# Fitting a nanobody to a DUF2185 domain

An aspartate in a run of four acidic residues is the most distinctive feature of this site on a DUF2185 domain-containing protein from the PVC group of bacteria. Beside its loop lie strands bearing aromatic side chains and a short helical turn. Every structure and binding outcome here comes from a prediction model, with nothing measured experimentally.

Target sequence: MAIAPLKPDLPNPWPFDQPPNCAVFTTVHVMRQGKAITHIFHDEDDHGWQFHYPGAKTTSDLMIVALKEIYFHDPTVIEVADLLPGWKAVRSNVGAPWKREKNEPDSPQSTLSQS

Starting nanobody (VHH): QVQLQESGGGLVQAGGSLRLSCAASGRTDIIFAMGWFRQAPGKEREFVAAIKVLNGATKYVDSVKGRFTISRDNSKNTVYLEMNSLKPEDTAVYYCGANRNQFRRTDRAESYDYWGQGTQVTVSS

Numbering runs sequentially along each chain, with no antibody scheme. Edits are always in the binder, and each mutant is built on and compared with the current lead, initially the starting design.

## CDR1 and its neighbors around target Thr59 and Leu62

The first edit is Phe32→Thr, replacing a CDR1 ring that rests against target Thr58, Thr59 and Leu62. Predicted affinity falls. Threonine only grazes target Thr59 and Leu112, and new polar contacts elsewhere, including a salt bridge from binder Arg104 to target Asp106, apparently cannot replace the ring's packing.

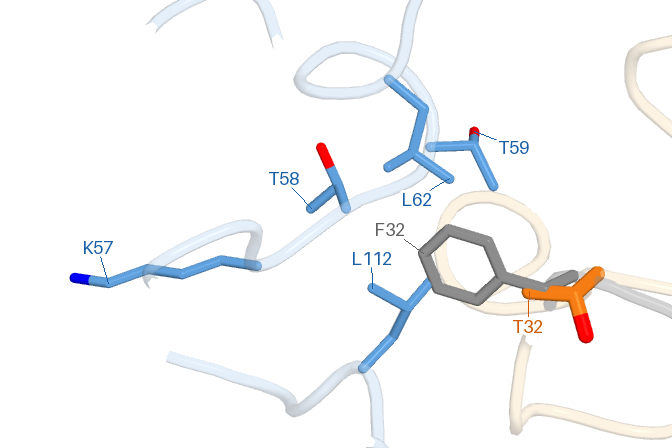
Phe32→Thr near target Thr58, Thr59 and Leu62, with the old side chain gray, the new one orange and target residues blue. Dashes in these pictures mark polar contacts in a single prediction; a bond that most other predictions lack is treated as absent in the text.

Next is Ile30→Glu/Asn55→Phe. Ile30 brushes target Lys57 and Thr58, while Asn55, in CDR2, lies against target Phe25. The pair is computed to be unfavorable. The model finds no reliable placement for this binder, so there are no new contacts to read, and either edit could be responsible.

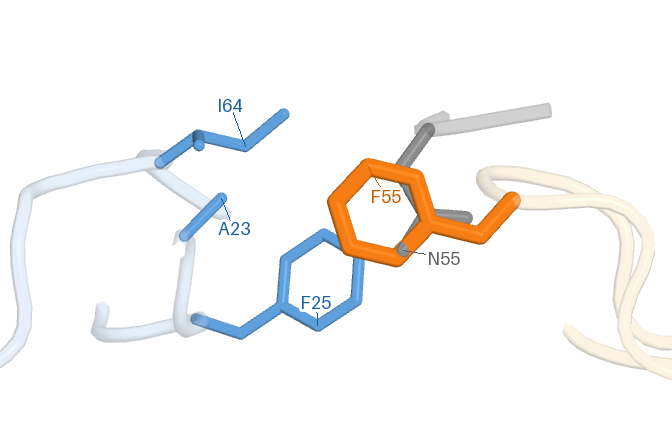
Asn55→Phe with target Ala23, Phe25 and Ile64.

Phe32→Ile/Leu54→Phe alters two residues that share target Thr59 and Leu62, with Leu54 also reaching target Phe25. This mutant is predicted to bind worse, and its docking is uncertain. Both positions stay hydrophobic, which suggests that shape matters here as well.

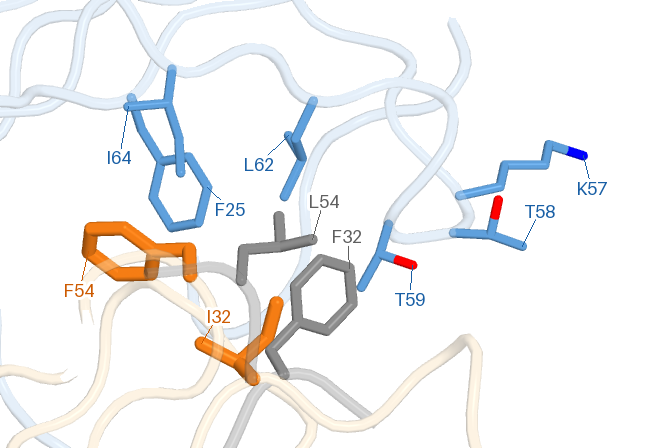
Leu54→Phe and Phe32→Ile around target Phe25, Thr59 and Leu62.

In Ile30→Arg/Gln102→Trp, the peripheral isoleucine changes along with a CDR3 glutamine that touches target His52 and makes a backbone hydrogen bond to target Gln50. Computed binding goes down, and no dependable pose emerges. Tryptophan may be too bulky, but the arginine could also be at fault.

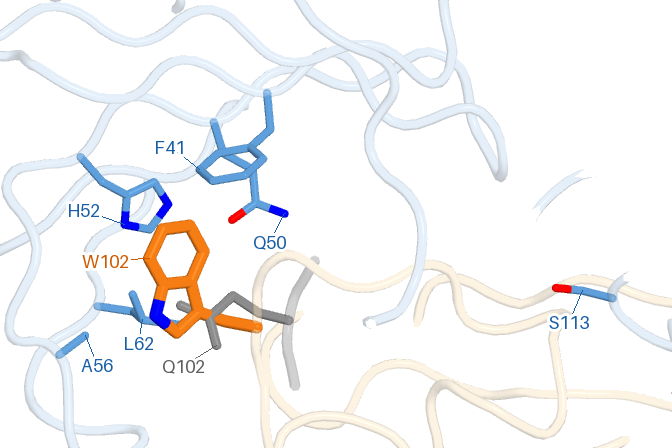
Gln102→Trp among target Phe41, Gln50, His52 and Leu62.

Phe32→Ser puts a very small polar side chain where the ring covers target Thr58, Thr59 and Leu62. It is predicted to destabilize the complex severely, and the binder's position becomes unclear. Serine presumably leaves even more of that patch uncovered than threonine does.

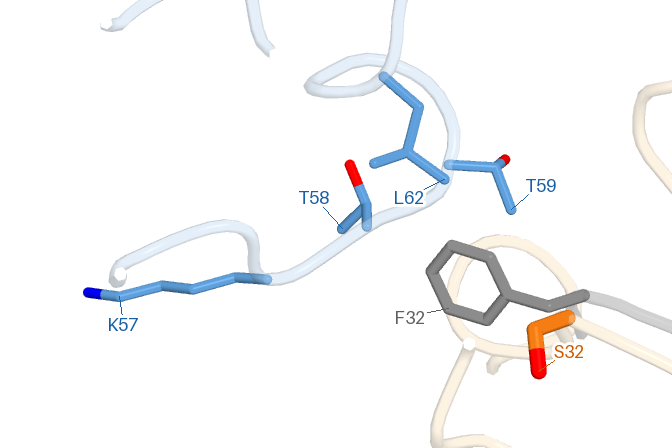
Phe32→Ser beside target Thr58, Thr59 and Leu62.

Asp29→Asn/Phe32→Leu combines another replacement of that ring with an edit to Asp29, which leans on target Thr58 and hydrogen bonds to target Thr59, backbone to backbone. Predicted affinity falls sharply, with no trustworthy pose. Asparagine could in principle keep a backbone bond, but this pair cannot separate the two effects.

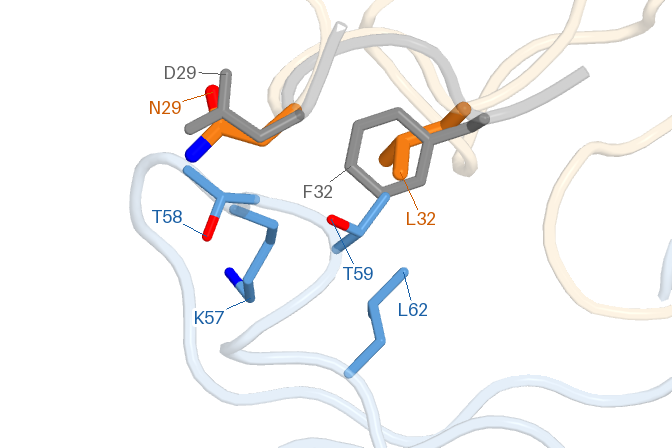
Phe32→Leu and Asp29→Asn next to target Lys57, Thr58, Thr59 and Leu62.

Phe32→Leu/Arg100→Ser pairs the same swap with the removal of a CDR3 arginine that only skims target Gln114. The mutant is predicted to bind much worse and cannot be placed with confidence. Suspicion falls on the leucine it shares with the previous mutant.

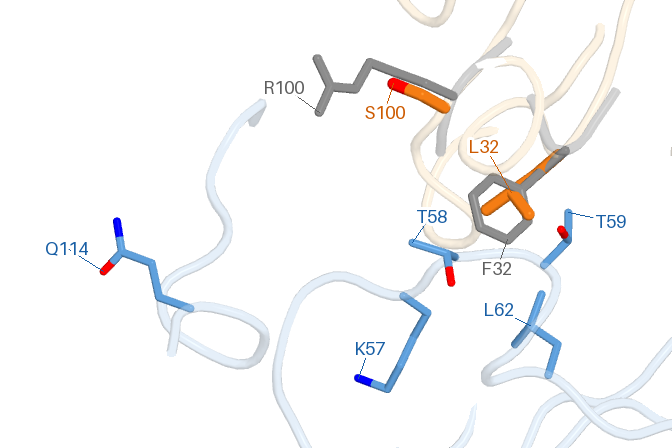
Phe32→Leu and Arg100→Ser with target Thr58, Thr59, Leu62 and Gln114.

Ile30→Thr/Leu54→Phe changes the light contact with target Lys57 and Thr58 together with the leucine lying across target Phe25, Thr59 and Leu62. Computed binding goes down, again without a settled pose. A rigid ring may fit poorly at binder position 54, though the threonine's share is unknown.

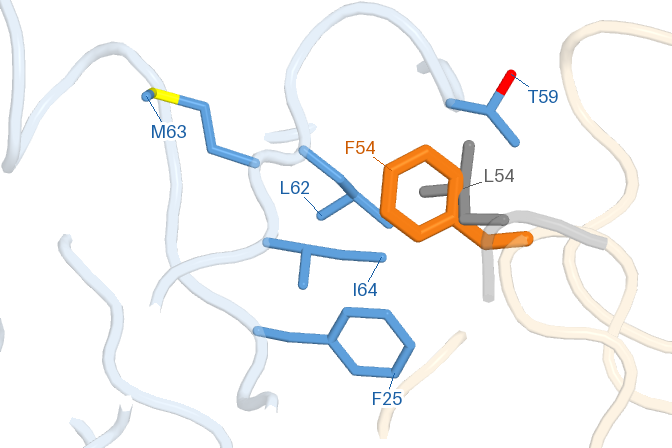
Leu54→Phe near target Phe25, Thr59, Leu62 and Ile64.

Phe32→Leu alone isolates the exchange of ring for branched chain over target Thr58, Thr59 and Leu62. It is computed to be strongly unfavorable, and the model cannot dock it convincingly. This edit is enough to account for both double mutants containing it. Hydrophobicity alone evidently does not serve, and a broad, flat side chain is probably needed. The starting design remains the current lead.

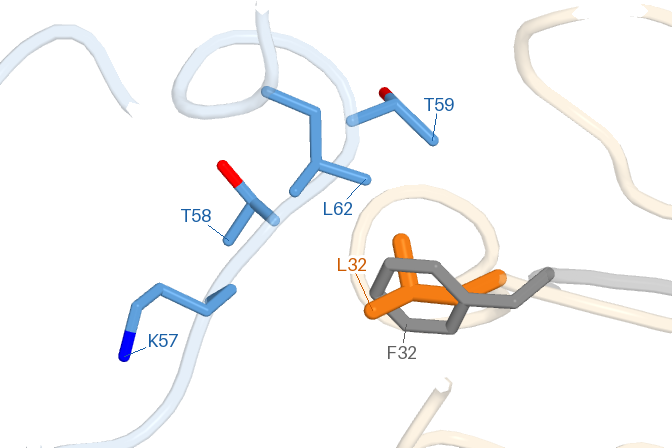
Phe32→Leu facing target Lys57, Thr58, Thr59 and Leu62.

## CDR2 and CDR3 along the acidic loop and adjoining strands

Ala57→Arg/Glu110→Tyr edits two marginal contacts: Ala57 lightly touches target Asp46, and Glu110 just reaches target Asp106. Predicted affinity rises, and this mutant becomes the current lead. Arg57 now lies against target Asp46, while Tyr110 makes no lasting target contact. Adding positive charge and removing negative charge both plausibly suit this acidic surface, so neither edit can claim the gain alone.

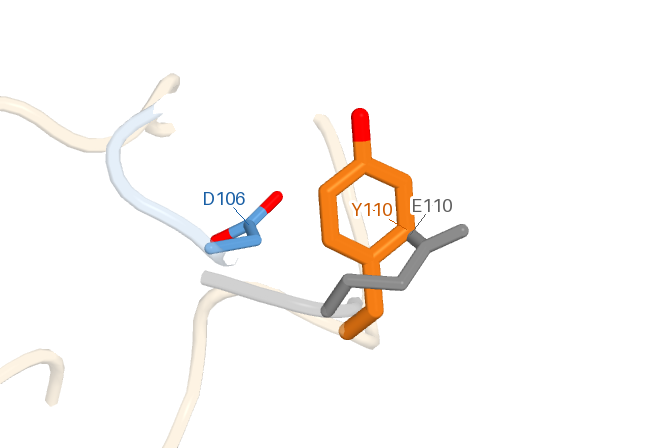
Glu110→Tyr with target Asp106.

Gln102→His/Phe103→Tyr involves the backbone bond from Gln102 to target Gln50 and the Phe103 ring, which nestles against target Phe41, Gln50 and His52. Computed binding is essentially unchanged, and the current lead stays. His102 keeps the backbone bond, adds a hydrogen bond to target Gln50 and contacts target His52 and Leu62. Tyr103 retains only target Phe41 of the ring's packing partners, but makes a backbone bond to target Asn103. Gains and losses may cancel.

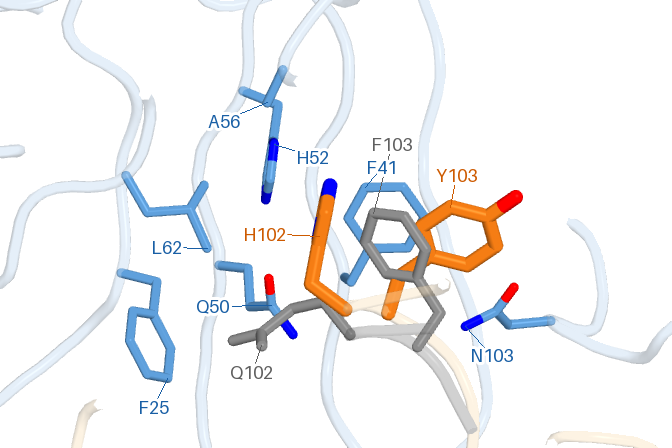
Phe103→Tyr and Gln102→His among target Phe41, Gln50, His52, Leu62 and Asn103.

With Leu54→Phe/Arg100→Trp, aromatics replace the leucine on target Phe25, Thr59 and Leu62 and an arginine that now has no persistent target contact. The pair is predicted to destabilize the complex greatly, leaving no credible pose. Every mutant carrying Phe54 has fared poorly, though always with a second edit.

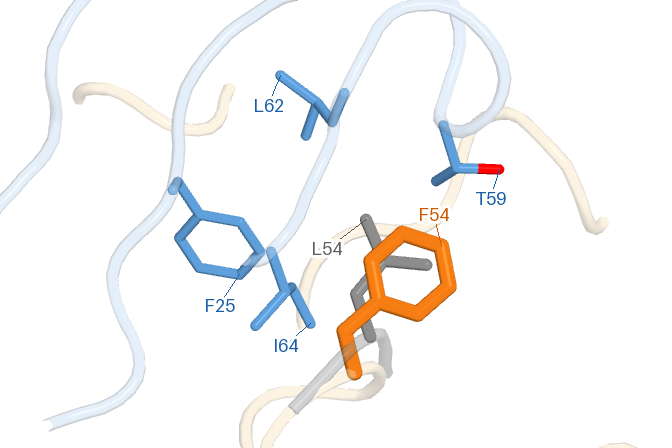
Leu54→Phe alongside target Phe25, Thr59, Leu62 and Ile64.

Phe103→Pro exchanges the ring against target Phe41, Gln50 and His52 for a small, backbone-constraining residue. The mutant is predicted to bind worse. Proline only brushes target Asp43 and Gln50. Binder Gln102 loses its backbone bond to target Gln50, while binder Lys52 loses a salt bridge to target Asp45 and binder Asp107 comes close to that like charge. Lost aromatic packing and a disturbed loop probably both contribute.

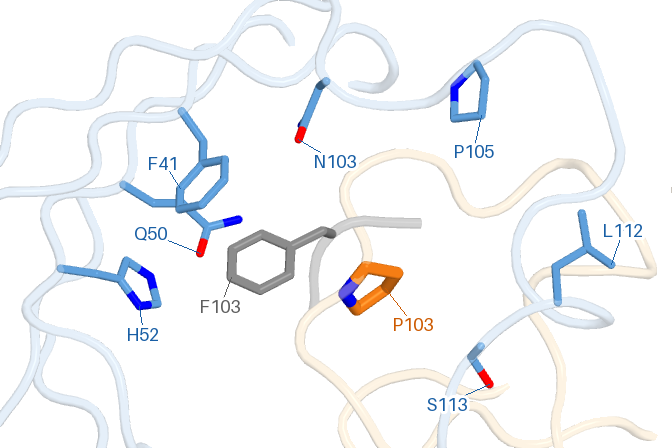
Phe103→Pro near target Phe41, Gln50, His52 and Asn103.

Thr106→Asn changes a CDR3 residue that hydrogen bonds to target Asp45, partly through backbone. The edit is computed to be favorable and joins the current lead. Asparagine keeps the same kinds of bond, yet binder Lys52 loses its salt bridge to target Asp45 and binder Asp107 sits near that same carboxylate. These contacts do not explain the gain.

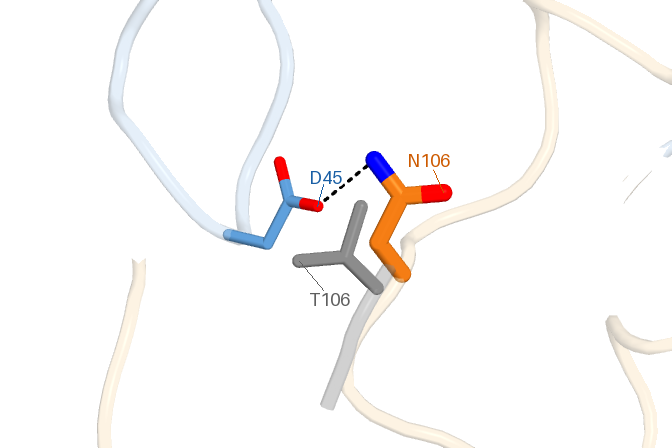
Thr106→Asn beside target Asp45.

## CDR1 and CDR2 around target Phe25

Phe32→Tyr/Lys59→Val adds a hydroxyl to the ring on target Thr58, Thr59 and Leu62, and replaces a lysine that lies along target Asp45 and bonds to its backbone. Predicted affinity holds about level, so neither edit is kept. Tyr32 rests on target Leu62 alone, and Val59 hardly reaches target Asp45. Possibly in compensation, binder Lys52 meets target Phe25 and binder Arg57 bonds to the backbone of target Asp46. The tolerance for tyrosine fits a preference for a ring at position 32.

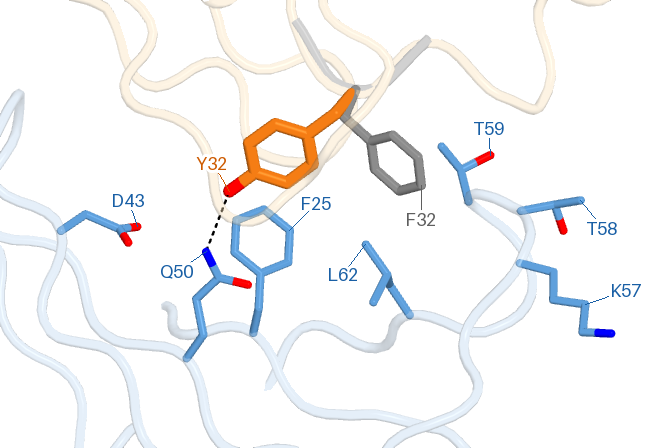
Phe32→Tyr with target Phe25, Thr58, Thr59 and Leu62.

Leu54→Arg/Asn55→Ile replaces both CDR2 residues that touch target Phe25, including the leucine that also meets target Thr59 and Leu62. Computed binding goes up, making this the current lead. Arg54 hydrogen bonds to the backbones of target Thr59 and Leu62, and Ile55 spreads over target Ala23, Val24, Phe25 and Ile64. A likely reading is that flexible arginine reaches exposed carbonyls, which phenylalanine cannot hydrogen bond to, while compact isoleucine covers the nonpolar patch. Their separate contributions are untested.

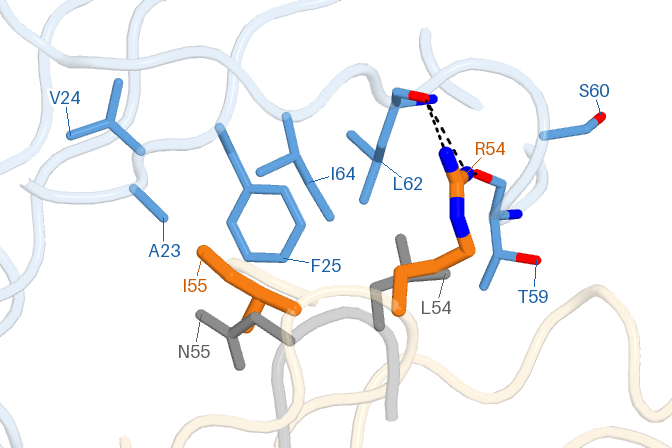
Leu54→Arg and Asn55→Ile with target Ala23, Val24, Phe25, Thr59, Leu62 and Ile64.

## CDR3 against target Phe41 and His52

Gln102→His/Phe103→Tyr returns on this new background. Here Gln102 touches target Leu62 and keeps its backbone bond to target Gln50, while Phe103 contacts target Phe41 and His52 and makes a backbone bond to target Asn103. This time predicted affinity falls steeply. Both backbone bonds survive, but His102 trades target Leu62 for His52, which Tyr103 gives up. Binder Arg105 also gains contacts with target Glu104. These shifts hardly explain so large a drop, but a neutral pair clearly need not stay neutral in another design.

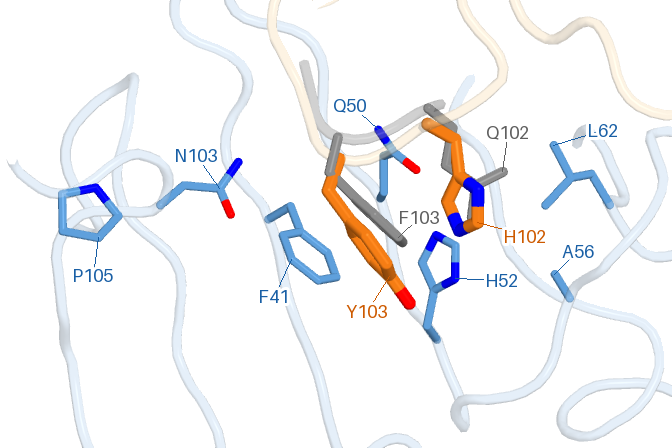
Phe103→Tyr and Gln102→His around target Phe41, Gln50, His52, Leu62 and Asn103.

Phe103→Tyr/Ala109→Val changes the same ring on target Phe41 and His52, plus an alanine with no stable target contact. The combination is computed to be highly unfavorable. Tyr103 keeps the ring's contacts and adds a hydrogen bond to target His52, Val109 stays clear of the target, and CDR1 gains contacts with target Thr58 and Thr59. Nothing there accounts for the loss. Tyrosine is common to both setbacks on this lead, but is never tested alone.

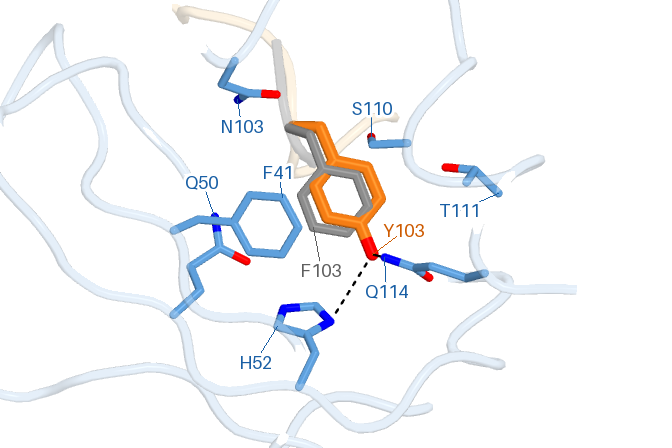
Phe103→Tyr near target Phe41, Gln50, His52 and Asn103.

## What this target wants from a binder

The best design overall carries Leu54→Arg/Asn55→Ile/Ala57→Arg/Thr106→Asn/Glu110→Tyr. It is predicted to bind far better than the start, with a confidently modelled interface.

Final sequence: QVQLQESGGGLVQAGGSLRLSCAASGRTDIIFAMGWFRQAPGKEREFVAAIKVRIGRTKYVDSVKGRFTISRDNSKNTVYLEMNSLKPEDTAVYYCGANRNQFRRNDRAYSYDYWGQGTQVTVSS

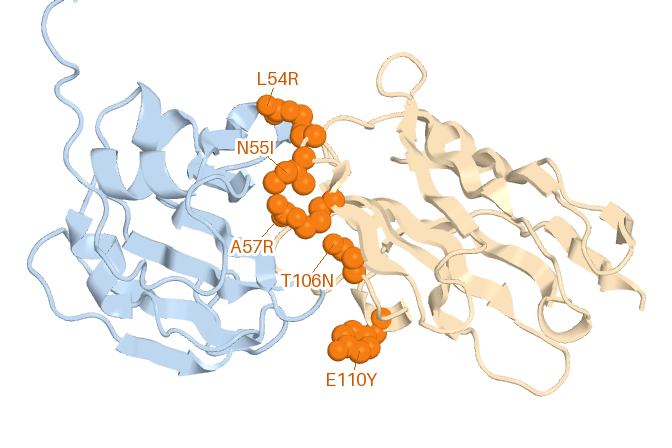
The whole final complex, with the target pale blue, the binder pale orange and side chains that differ from the start as orange spheres.

The predictions favor two aromatic anchors in the binder: Phe32 over target Thr58, Thr59 and Leu62, and Phe103 against target Phe41 and His52. Next to them, binder Asp29 and Gln102 make backbone bonds to target Thr59 and Gln50, respectively. In CDR2, the favored pairing is a long hydrogen bond donor at 54, reaching the backbone of target Thr59 and Leu62, with a branched hydrophobic residue at 55 on the patch around target Phe25.

Toward the acidic surface, the models favor positive charge and hydrogen bonding. Binder Lys52 forms salt bridges with target Asp43 and Asp46, Arg105 with target Glu44, and Arg104 with target Asp106. Binder Arg57 lies against target Asp46 and bonds to the backbone of target Ala23, while binder Lys59 and Asn106 hold target Asp45. Binder Asp107 remains close to that aspartate, a possible repulsion that no mutant tests.

The predictions argue most directly against small or aliphatic residues at binder position 32 and proline at 103. With less certainty, because other edits accompany them, they also discourage phenylalanine at 54 or 55, tryptophan at 102, and tyrosine at 103 once Arg54, Ile55 and Asn106 are in place.